Shaping a nanobody against a P-II nitrogen regulator

Our target is a P-II family nitrogen regulator from the Bacteroidota/Chlorobiota group. The site spans a helix and the neighboring strands, joined by a short loop.

Here is the target: MKEIKAFIRPNKVYDIVDKLKDAGFENITVSEAEGIGKFQDEKAFVSLMYSFTDSKIAKLEMVVKKKDVDSIVHIISEHGKTHEPGDGIIYVSDVERAYRVKTGLKNGF

And here is the starting nanobody: QVQLQESGGGLVQAGGSLRLSCAASGTVSNILMMGWYRQAPGKERELVASIFSSGLIAYADSVKGRFTISRDNAKNTVYLQMNSLKPEDTAVYYCAVLKYRSATSRILDRYWGQGTQVTVSS

Predicted structure:
Amino acid sequence: MKEIKAFIRPNKVYDIVDKLKDAGFENITVSEAEGIGKFQDEKAFVSLMYSFTDSKIAKLEMVVKKKDVDSIVHIISEHGKTHEPGDGIIYVSDVERAYRVKTGLKNGF
Amino acid sequence: QVQLQESGGGLVQAGGSLRLSCAASGTVSNILMMGWYRQAPGKERELVASIFSSGLIAYADSVKGRFTISRDNAKNTVYLQMNSLKPEDTAVYYCAVLKYRSATSRILDRYWGQGTQVTVSS
């Protein structure tokens, strides 16, 4: 299993969620985050006068099958991108183990 | 299930103002986001403004400084104050909601109103 963690523009959340649900991906956690310098590429300039970046960011989290990662990343990128810098970043990582909080047992038993 | 009812649309002269309302009813707990989209004929639907349960507000660049989104949590109602209206703002305006299915669910459900027409004449 893979974890997808996407840091996206708040005004793109509805469209991304809409397209993910259309593609059959229904389990989505969305939260508000504050990003300070974490989402800039190495070529981005940070204003030293006031702030580093726009601090208001949405975070989207999913745990998915490996085979679905590329389609999900494509949906998030296509519907989350603009013509401007600061569109965000998508991390993909391995989920080594998952446990149900209620039982302490591994998921999928 | 959530039902959404928009109101406040109509015909207005350029430079004028309108205030849209959207009342949410039914199972209105666990709302993540309420907002407004618009669709002009032959155009794709676009975000106008959204407000998250945290109070975070996002606007489309084309309406920034002219439109103001607000909400009344007690009435589960979101408002869009539209000032300095332009003919380009002519569209059907839709209320949109994202909510979690329950307090313990990570399933986001989407809801969409039937729309209210806004027409801005020159």

We number each chain sequentially, without an antibody numbering scheme. The target's helical stretch presents P10, N11, V13, Y14, D15, V17, D18, K21 and D22. The loop carries E26 and N27, and the adjoining strand runs from I28 to E32, with K56 nearby. All structures and outcomes here are modelled predictions, plausible but unconfirmed by experiment.

Each variant makes substitutions in the nanobody and is compared with the reference, the best design up to that point.

We begin with A to D at position 58, in CDR2, which leaves predicted binding about the same. The alanine touches the target's P10 and N11. The aspartate stays against N11 and hydrogen bonds to its backbone, but loses P10. The trade appears to be even, and we keep the starting design.

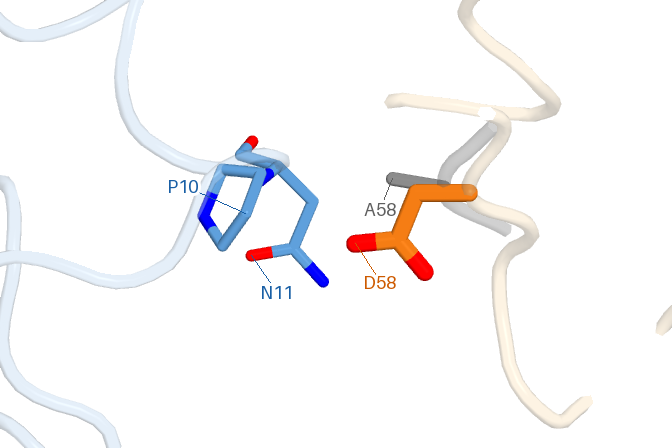
A to D at position 58 beside the target's P10 and N11, with the old side chain gray, the new one orange and target residues blue. The close-ups each come from a single predicted structure, whose polar contacts are dashed; the discussion ignores those that don't recur across predictions.

Next is Y to W at position 100, in CDR3, a poorer predicted binder. The tyrosine hydrogen bonds to the backbone of the target's V30. Tryptophan spreads over I28, T29 and V30 without that bond, while the binder's A58 and L108 each lose some contact. Broader coverage of the strand seems not to replace a well-placed hydroxyl.

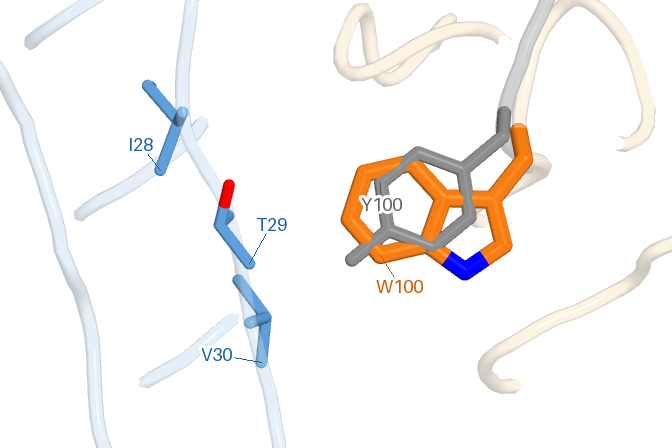
Y to W at position 100, with the target's I28, T29 and V30.

Now take F to L at position 52, in CDR2, with L to F at position 98, in CDR3. The calculation has no real preference, so the reference stands. Residue 52 moves from the target's P10 and V13 to E32, and residue 98 from Y14 and V17 to V17 and D18. In the framework, the binder's R45 gains a salt bridge to D22 while its Y37 loses a hydrogen bond to D15. Gains and losses may cancel.

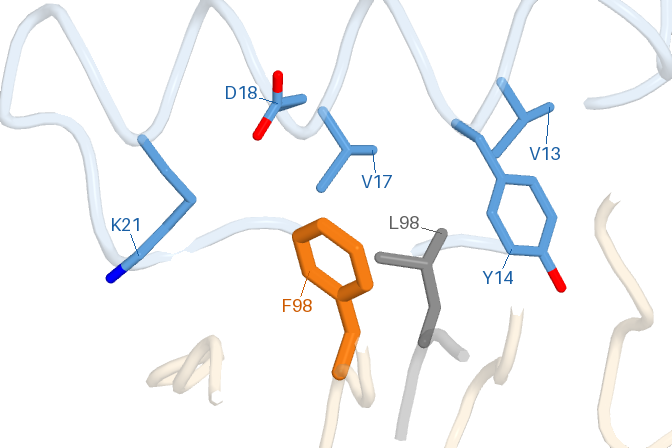
L to F at position 98, with the target's V13, Y14, V17, D18 and K21.

L to Y at position 56, in CDR2, together with I to Y at position 107, in CDR3, is disfavored by the calculation. Y56 meets the same target residues as the leucine: P10, E32 and K56. Y107 settles against E26, which the isoleucine only grazes, and the binder's R110 loses contact with Y14. That loss may matter, but we cannot separate the two substitutions.

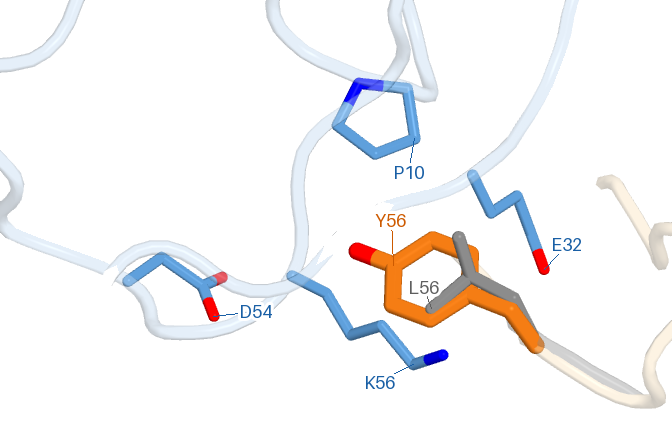
L to Y at position 56, with the target's P10, E32, D54 and K56.

On its own, I to P at position 107 is predicted to diminish binding. Neither side chain does more than brush the target's loop, but next door the binder's R106 loses its backbone hydrogen bond with I28. Proline restricts backbone geometry, so it probably disturbs how CDR3 lies along the strand.

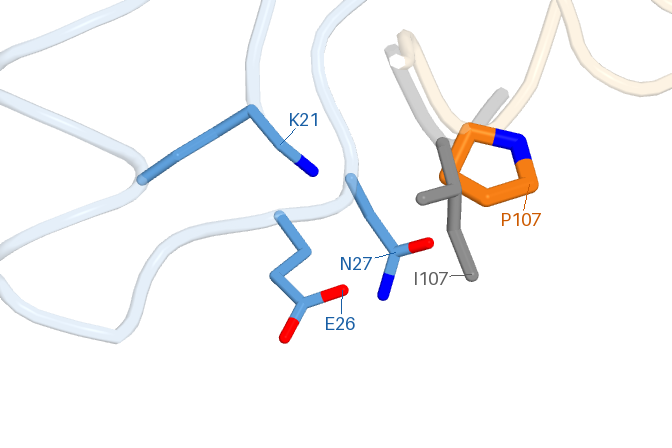
I to P at position 107, near the target's K21, E26 and N27.

In CDR1, we combine L to Y at position 32 with M to F at position 33, and get a better predicted binder. Y32 keeps the leucine's contact with the target's V30 and reaches on to E32, forming a hydrogen bond. F33 rests against Y14, as the methionine does, but now ring meets ring. The binder's R45 also gains a salt bridge to D15. Either substitution could be responsible, and both go into the new reference.

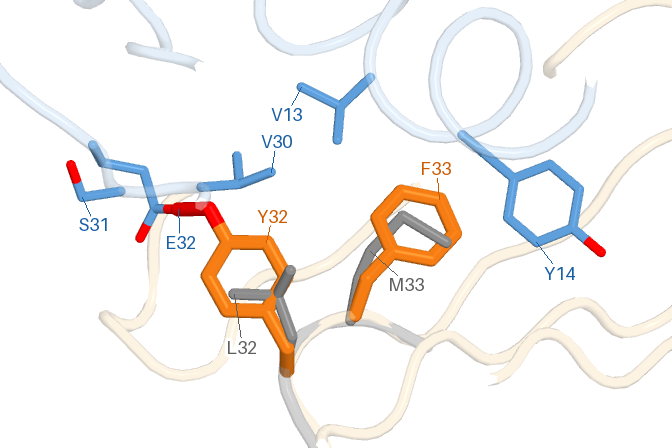
L to Y at position 32 and M to F at position 33, with the target's V13, Y14, V30, S31 and E32.

A to V at position 96 and Y to N at position 100, both in CDR3, give a variant that is far inferior by the score. Valine touches the target's Y14 just as alanine does. The short asparagine finds no stable partner, so the bond to the V30 backbone disappears. The binder's R101 also loses a salt bridge to E26, and its Y111 a backbone bond to Y14. The result fits a need for tyrosine at 100, though the valine may share the blame.

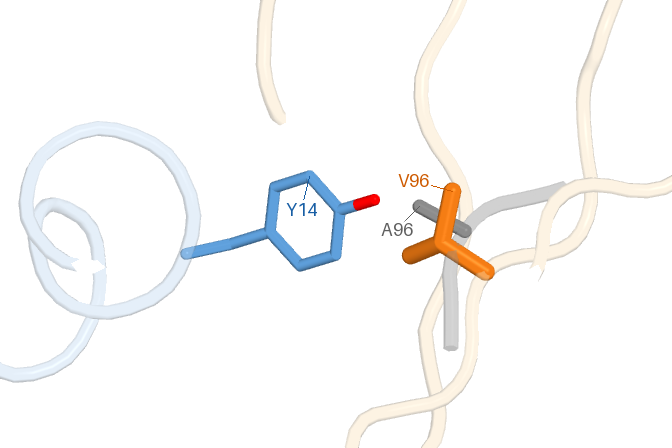
A to V at position 96, beside the target's Y14.

L to V at position 108, in CDR3, is predicted to boost binding greatly. Leucine touches the target's V17 and makes a backbone hydrogen bond to K21. Valine keeps both, adds contact with V30, and pairs its backbone with I28. The binder's R106 now pairs with the V30 backbone, and its L98 reaches V13. Some contacts go, including the hydrogen bond from Y32 to the target's E32. Valine is compact and suits an extended backbone, which plausibly lets CDR3 lie more closely along the strand. This becomes the reference.

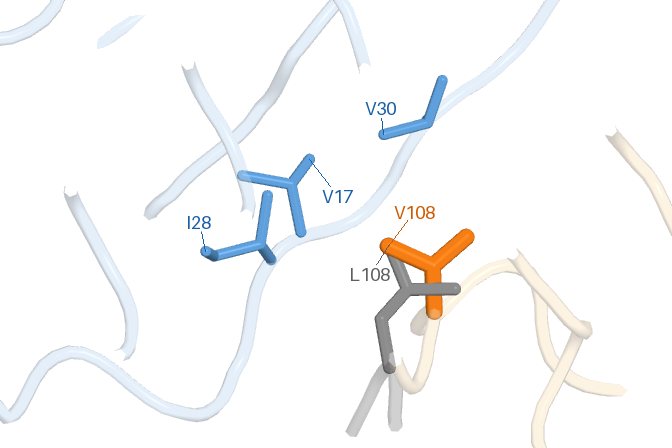
L to V at position 108, with the target's V17, I28 and V30.

With S to R at position 54, in CDR2, and V to M at position 108, we have a much poorer predicted binder. Arginine lies against the target's E32 and makes a backbone hydrogen bond in place of the serine's bond, but no salt bridge forms. Methionine still touches V17 and V30, yet its backbone pairs with E26 instead of I28, and the binder's R106 lets go of V30. That altered pairing is a likely cause, although R54 may contribute.

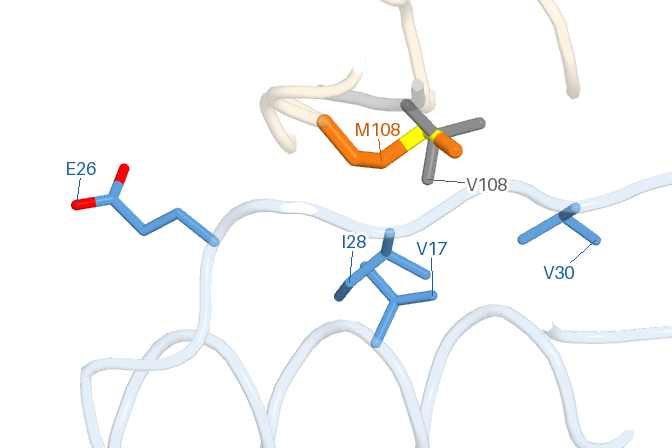
V to M at position 108, with the target's V17, E26, I28 and V30.

The calculation strongly disfavors R to L at position 106 combined with R to W at position 110, both in CDR3. In the reference, R106 bonds to the target through its backbone. R110 lies against the target's Y14, D18 and K21, hydrogen bonds to the D18 backbone, and forms salt bridges with D18 and D22. The variant cannot be placed reliably, so we have no new contacts to read. Losing the charge facing those aspartates is a reasonable suspect.

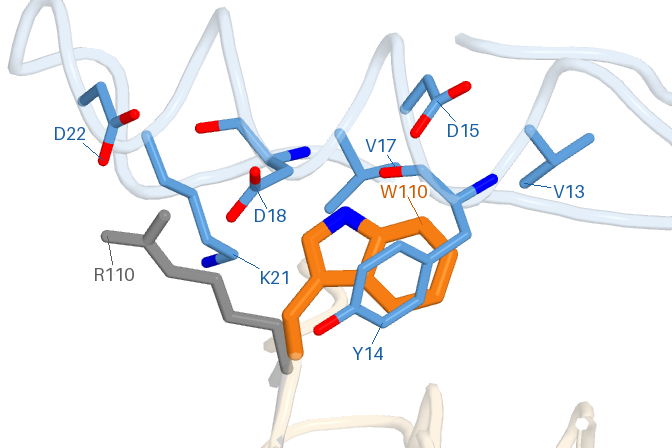
R to W at position 110, laid onto the reference's pose, with the target's Y14, D18, K21, D22 and neighbors.

Next, I to T at position 107 and V back to L at position 108 are together predicted to diminish binding sharply. Threonine gains a hydrogen bond to the target's N27, which isoleucine only skims. With leucine restored, residue 108 loses its contact with V30 and its backbone pairing with I28, and the binder's R106 loses its pairing with V30. This largely reverses the changes seen with valine, pointing to position 108 as the main cause.

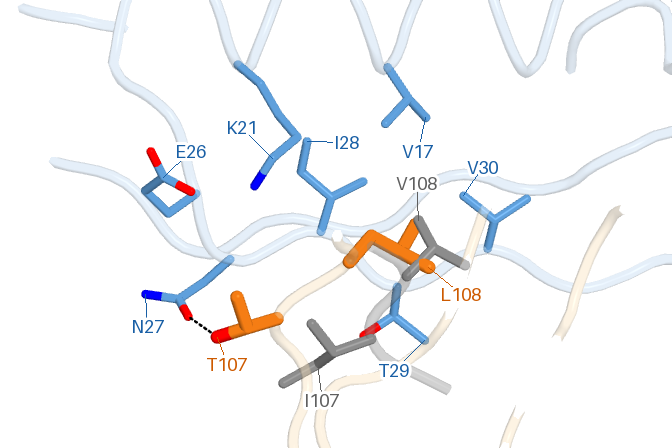
V to L at position 108 and I to T at position 107, with the target's V17, K21 and E26 through V30.

R to Y at position 110, alone, is far inferior by the score. The model again finds no dependable placement. Tyrosine can hydrogen bond but cannot form the arginine's salt bridges to the target's D18 and D22, which suggests that this acidic patch needs a positive partner.

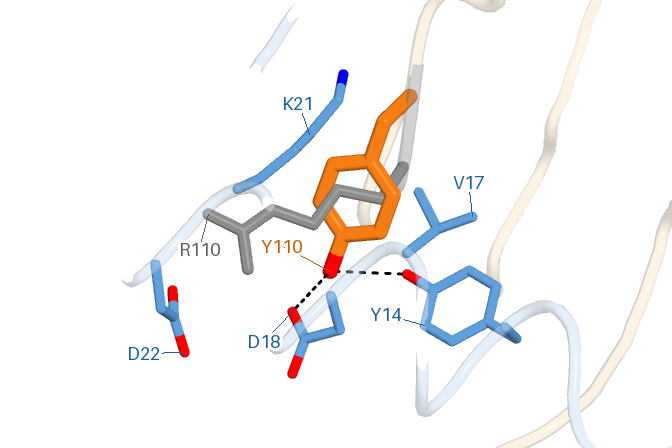
R to Y at position 110, with the target's Y14, V17, D18, K21 and D22.

S to D at position 54 plus R to L at position 110 also makes a far poorer predicted binder. Its position on the target is too uncertain to describe. Aspartate would put a negative charge where serine bonds to the target's acidic E32, and leucine offers no charge to D18 and D22. Either could hurt.

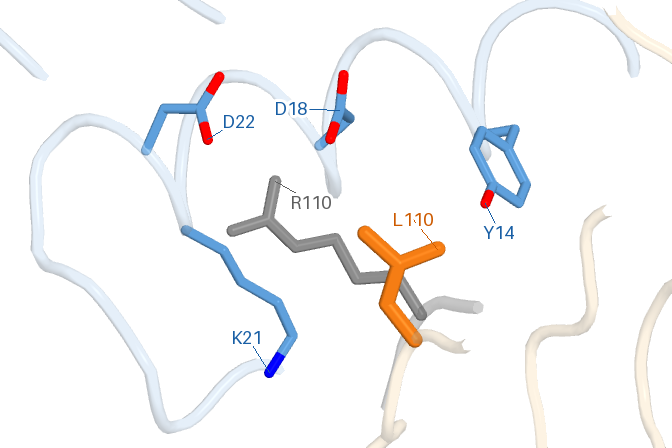
R to L at position 110, with the target's Y14, D18, K21 and D22.

F to W at position 52 with R to Y at position 106 is disfavored by the calculation. Tryptophan extends from the target's P10 to V13 and E32, but the binder's Y32 loses E32 and its L98 loses V13, so the larger ring may just displace its neighbors. Y106 leans on T29 and lacks the arginine's backbone bond with V30, another possible cost.

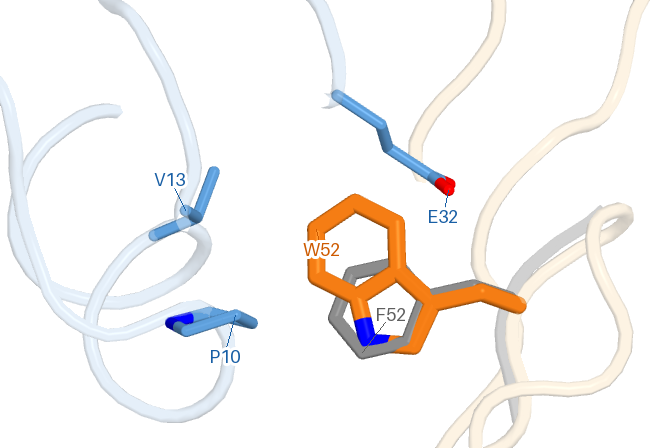
F to W at position 52, with the target's P10, V13 and E32.

V to I at position 108 is inferior by the score. Isoleucine touches the target's V17 and I28 rather than V17 and V30, and its backbone pairing moves from I28 to E26. The binder's R106 loses its bond with V30, as it does with leucine or methionine here. Isoleucine branches like valine, so its extra carbon appears to be the problem.

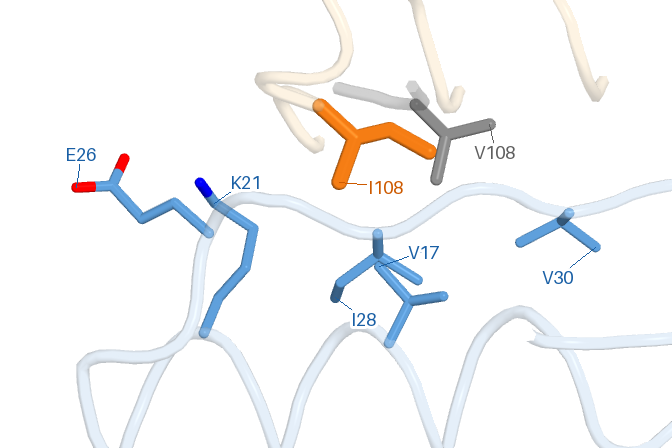
V to I at position 108, with the target's V17, K21, E26, I28 and V30.

S to T at position 54 and Y to D at position 111, in CDR3, yield a much poorer predicted binder. Threonine keeps the hydrogen bond to the target's E32 and adds some packing. D111 keeps the backbone bond to Y14, while the binder's R110 loses its bond to the D18 backbone. These small changes do not readily explain so large a drop.

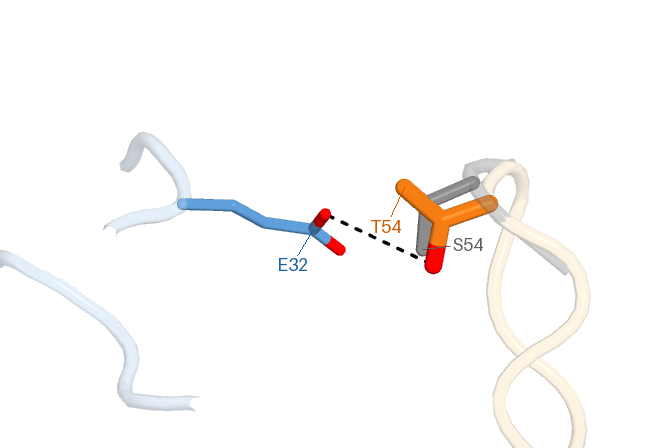
S to T at position 54, beside the target's E32.

R to S at position 110 is strongly disfavored by the calculation. Serine touches only the target's Y14, giving up the arginine's contacts with D18, K21 and D22. The binder's R101 and I107 gain contacts at E26 and N27, apparently too little to compensate. Small or bulky, every uncharged replacement tried here fares badly.

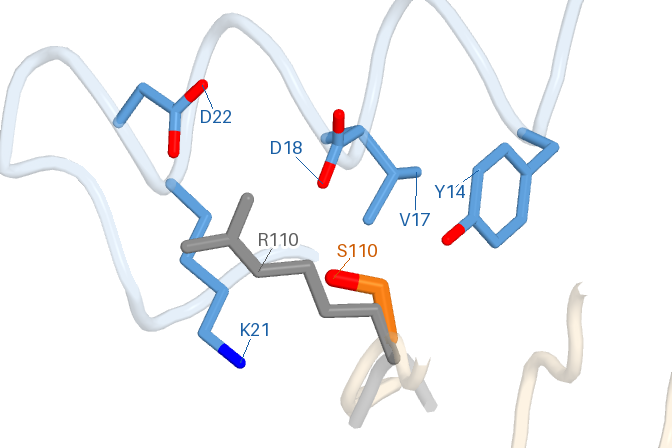
R to S at position 110, with the target's Y14, V17, D18, K21 and D22.

V to S at position 97 with R to K at position 106, both in CDR3, leaves predicted binding essentially unchanged. Residue 97 hardly meets the target's Y14 in either form. Lysine preserves the backbone bond with V30 and adds contact with T29, consistent with the backbone mattering most at 106. We keep the reference.

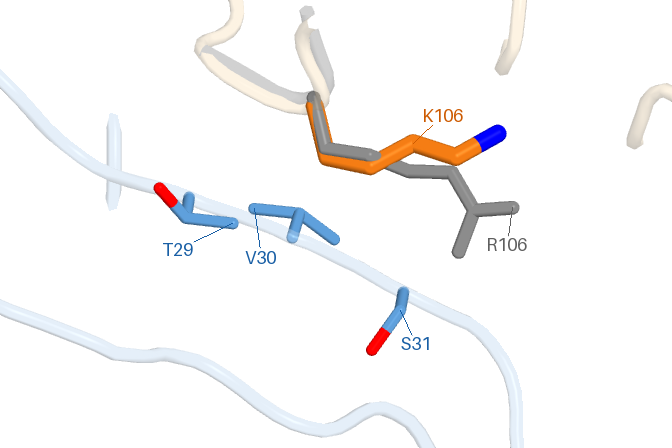
R to K at position 106, with the target's T29, V30 and S31.

The best design overall therefore carries L to Y at position 32, M to F at position 33 and L to V at position 108. It is a far better predicted binder than the start, with a confidently modelled interface.

Its sequence is: QVQLQESGGGLVQAGGSLRLSCAASGTVSNIYFMGWYRQAPGKERELVASIFSSGLIAYADSVKGRFTISRDNAKNTVYLQMNSLKPEDTAVYYCAVLKYRSATSRIVDRYWGQGTQVTVSS

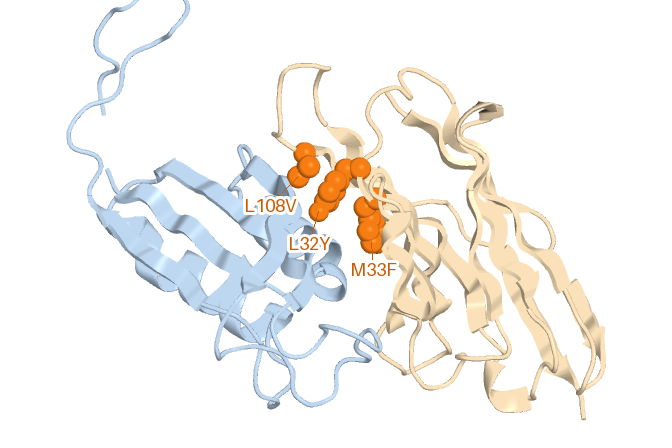
The final complex, with the target pale blue, the binder pale orange and side chains that differ from the start as orange spheres.

So what does this target want? Along the helix, the predictions favor a long, positive side chain at binder position 110, where arginine reaches the target's D18 and D22. The target's Y14 sits among the binder's F33, Y37, A96, L98 and W112, a largely aromatic and nonpolar surround. The Y32 and F33 pair is favored, though their separate shares are unknown.

Along the strand, the predictions favor a compact valine at binder position 108, with backbone pairing from 108 to the target's I28 and from 106 to V30. They also favor tyrosine at 100, bonding to the V30 backbone.

The calculations advise against uncharged residues at 110, longer side chains at 108, proline at 107 and tryptophan at 100. Serine at 54 and tyrosine at 111 are prudent to keep, although their replacements appear only in pairs. Extra bulk and new side-chain contacts are not enough: the favored design preserves both the salt bridges on the helix and the backbone pairing along the strand.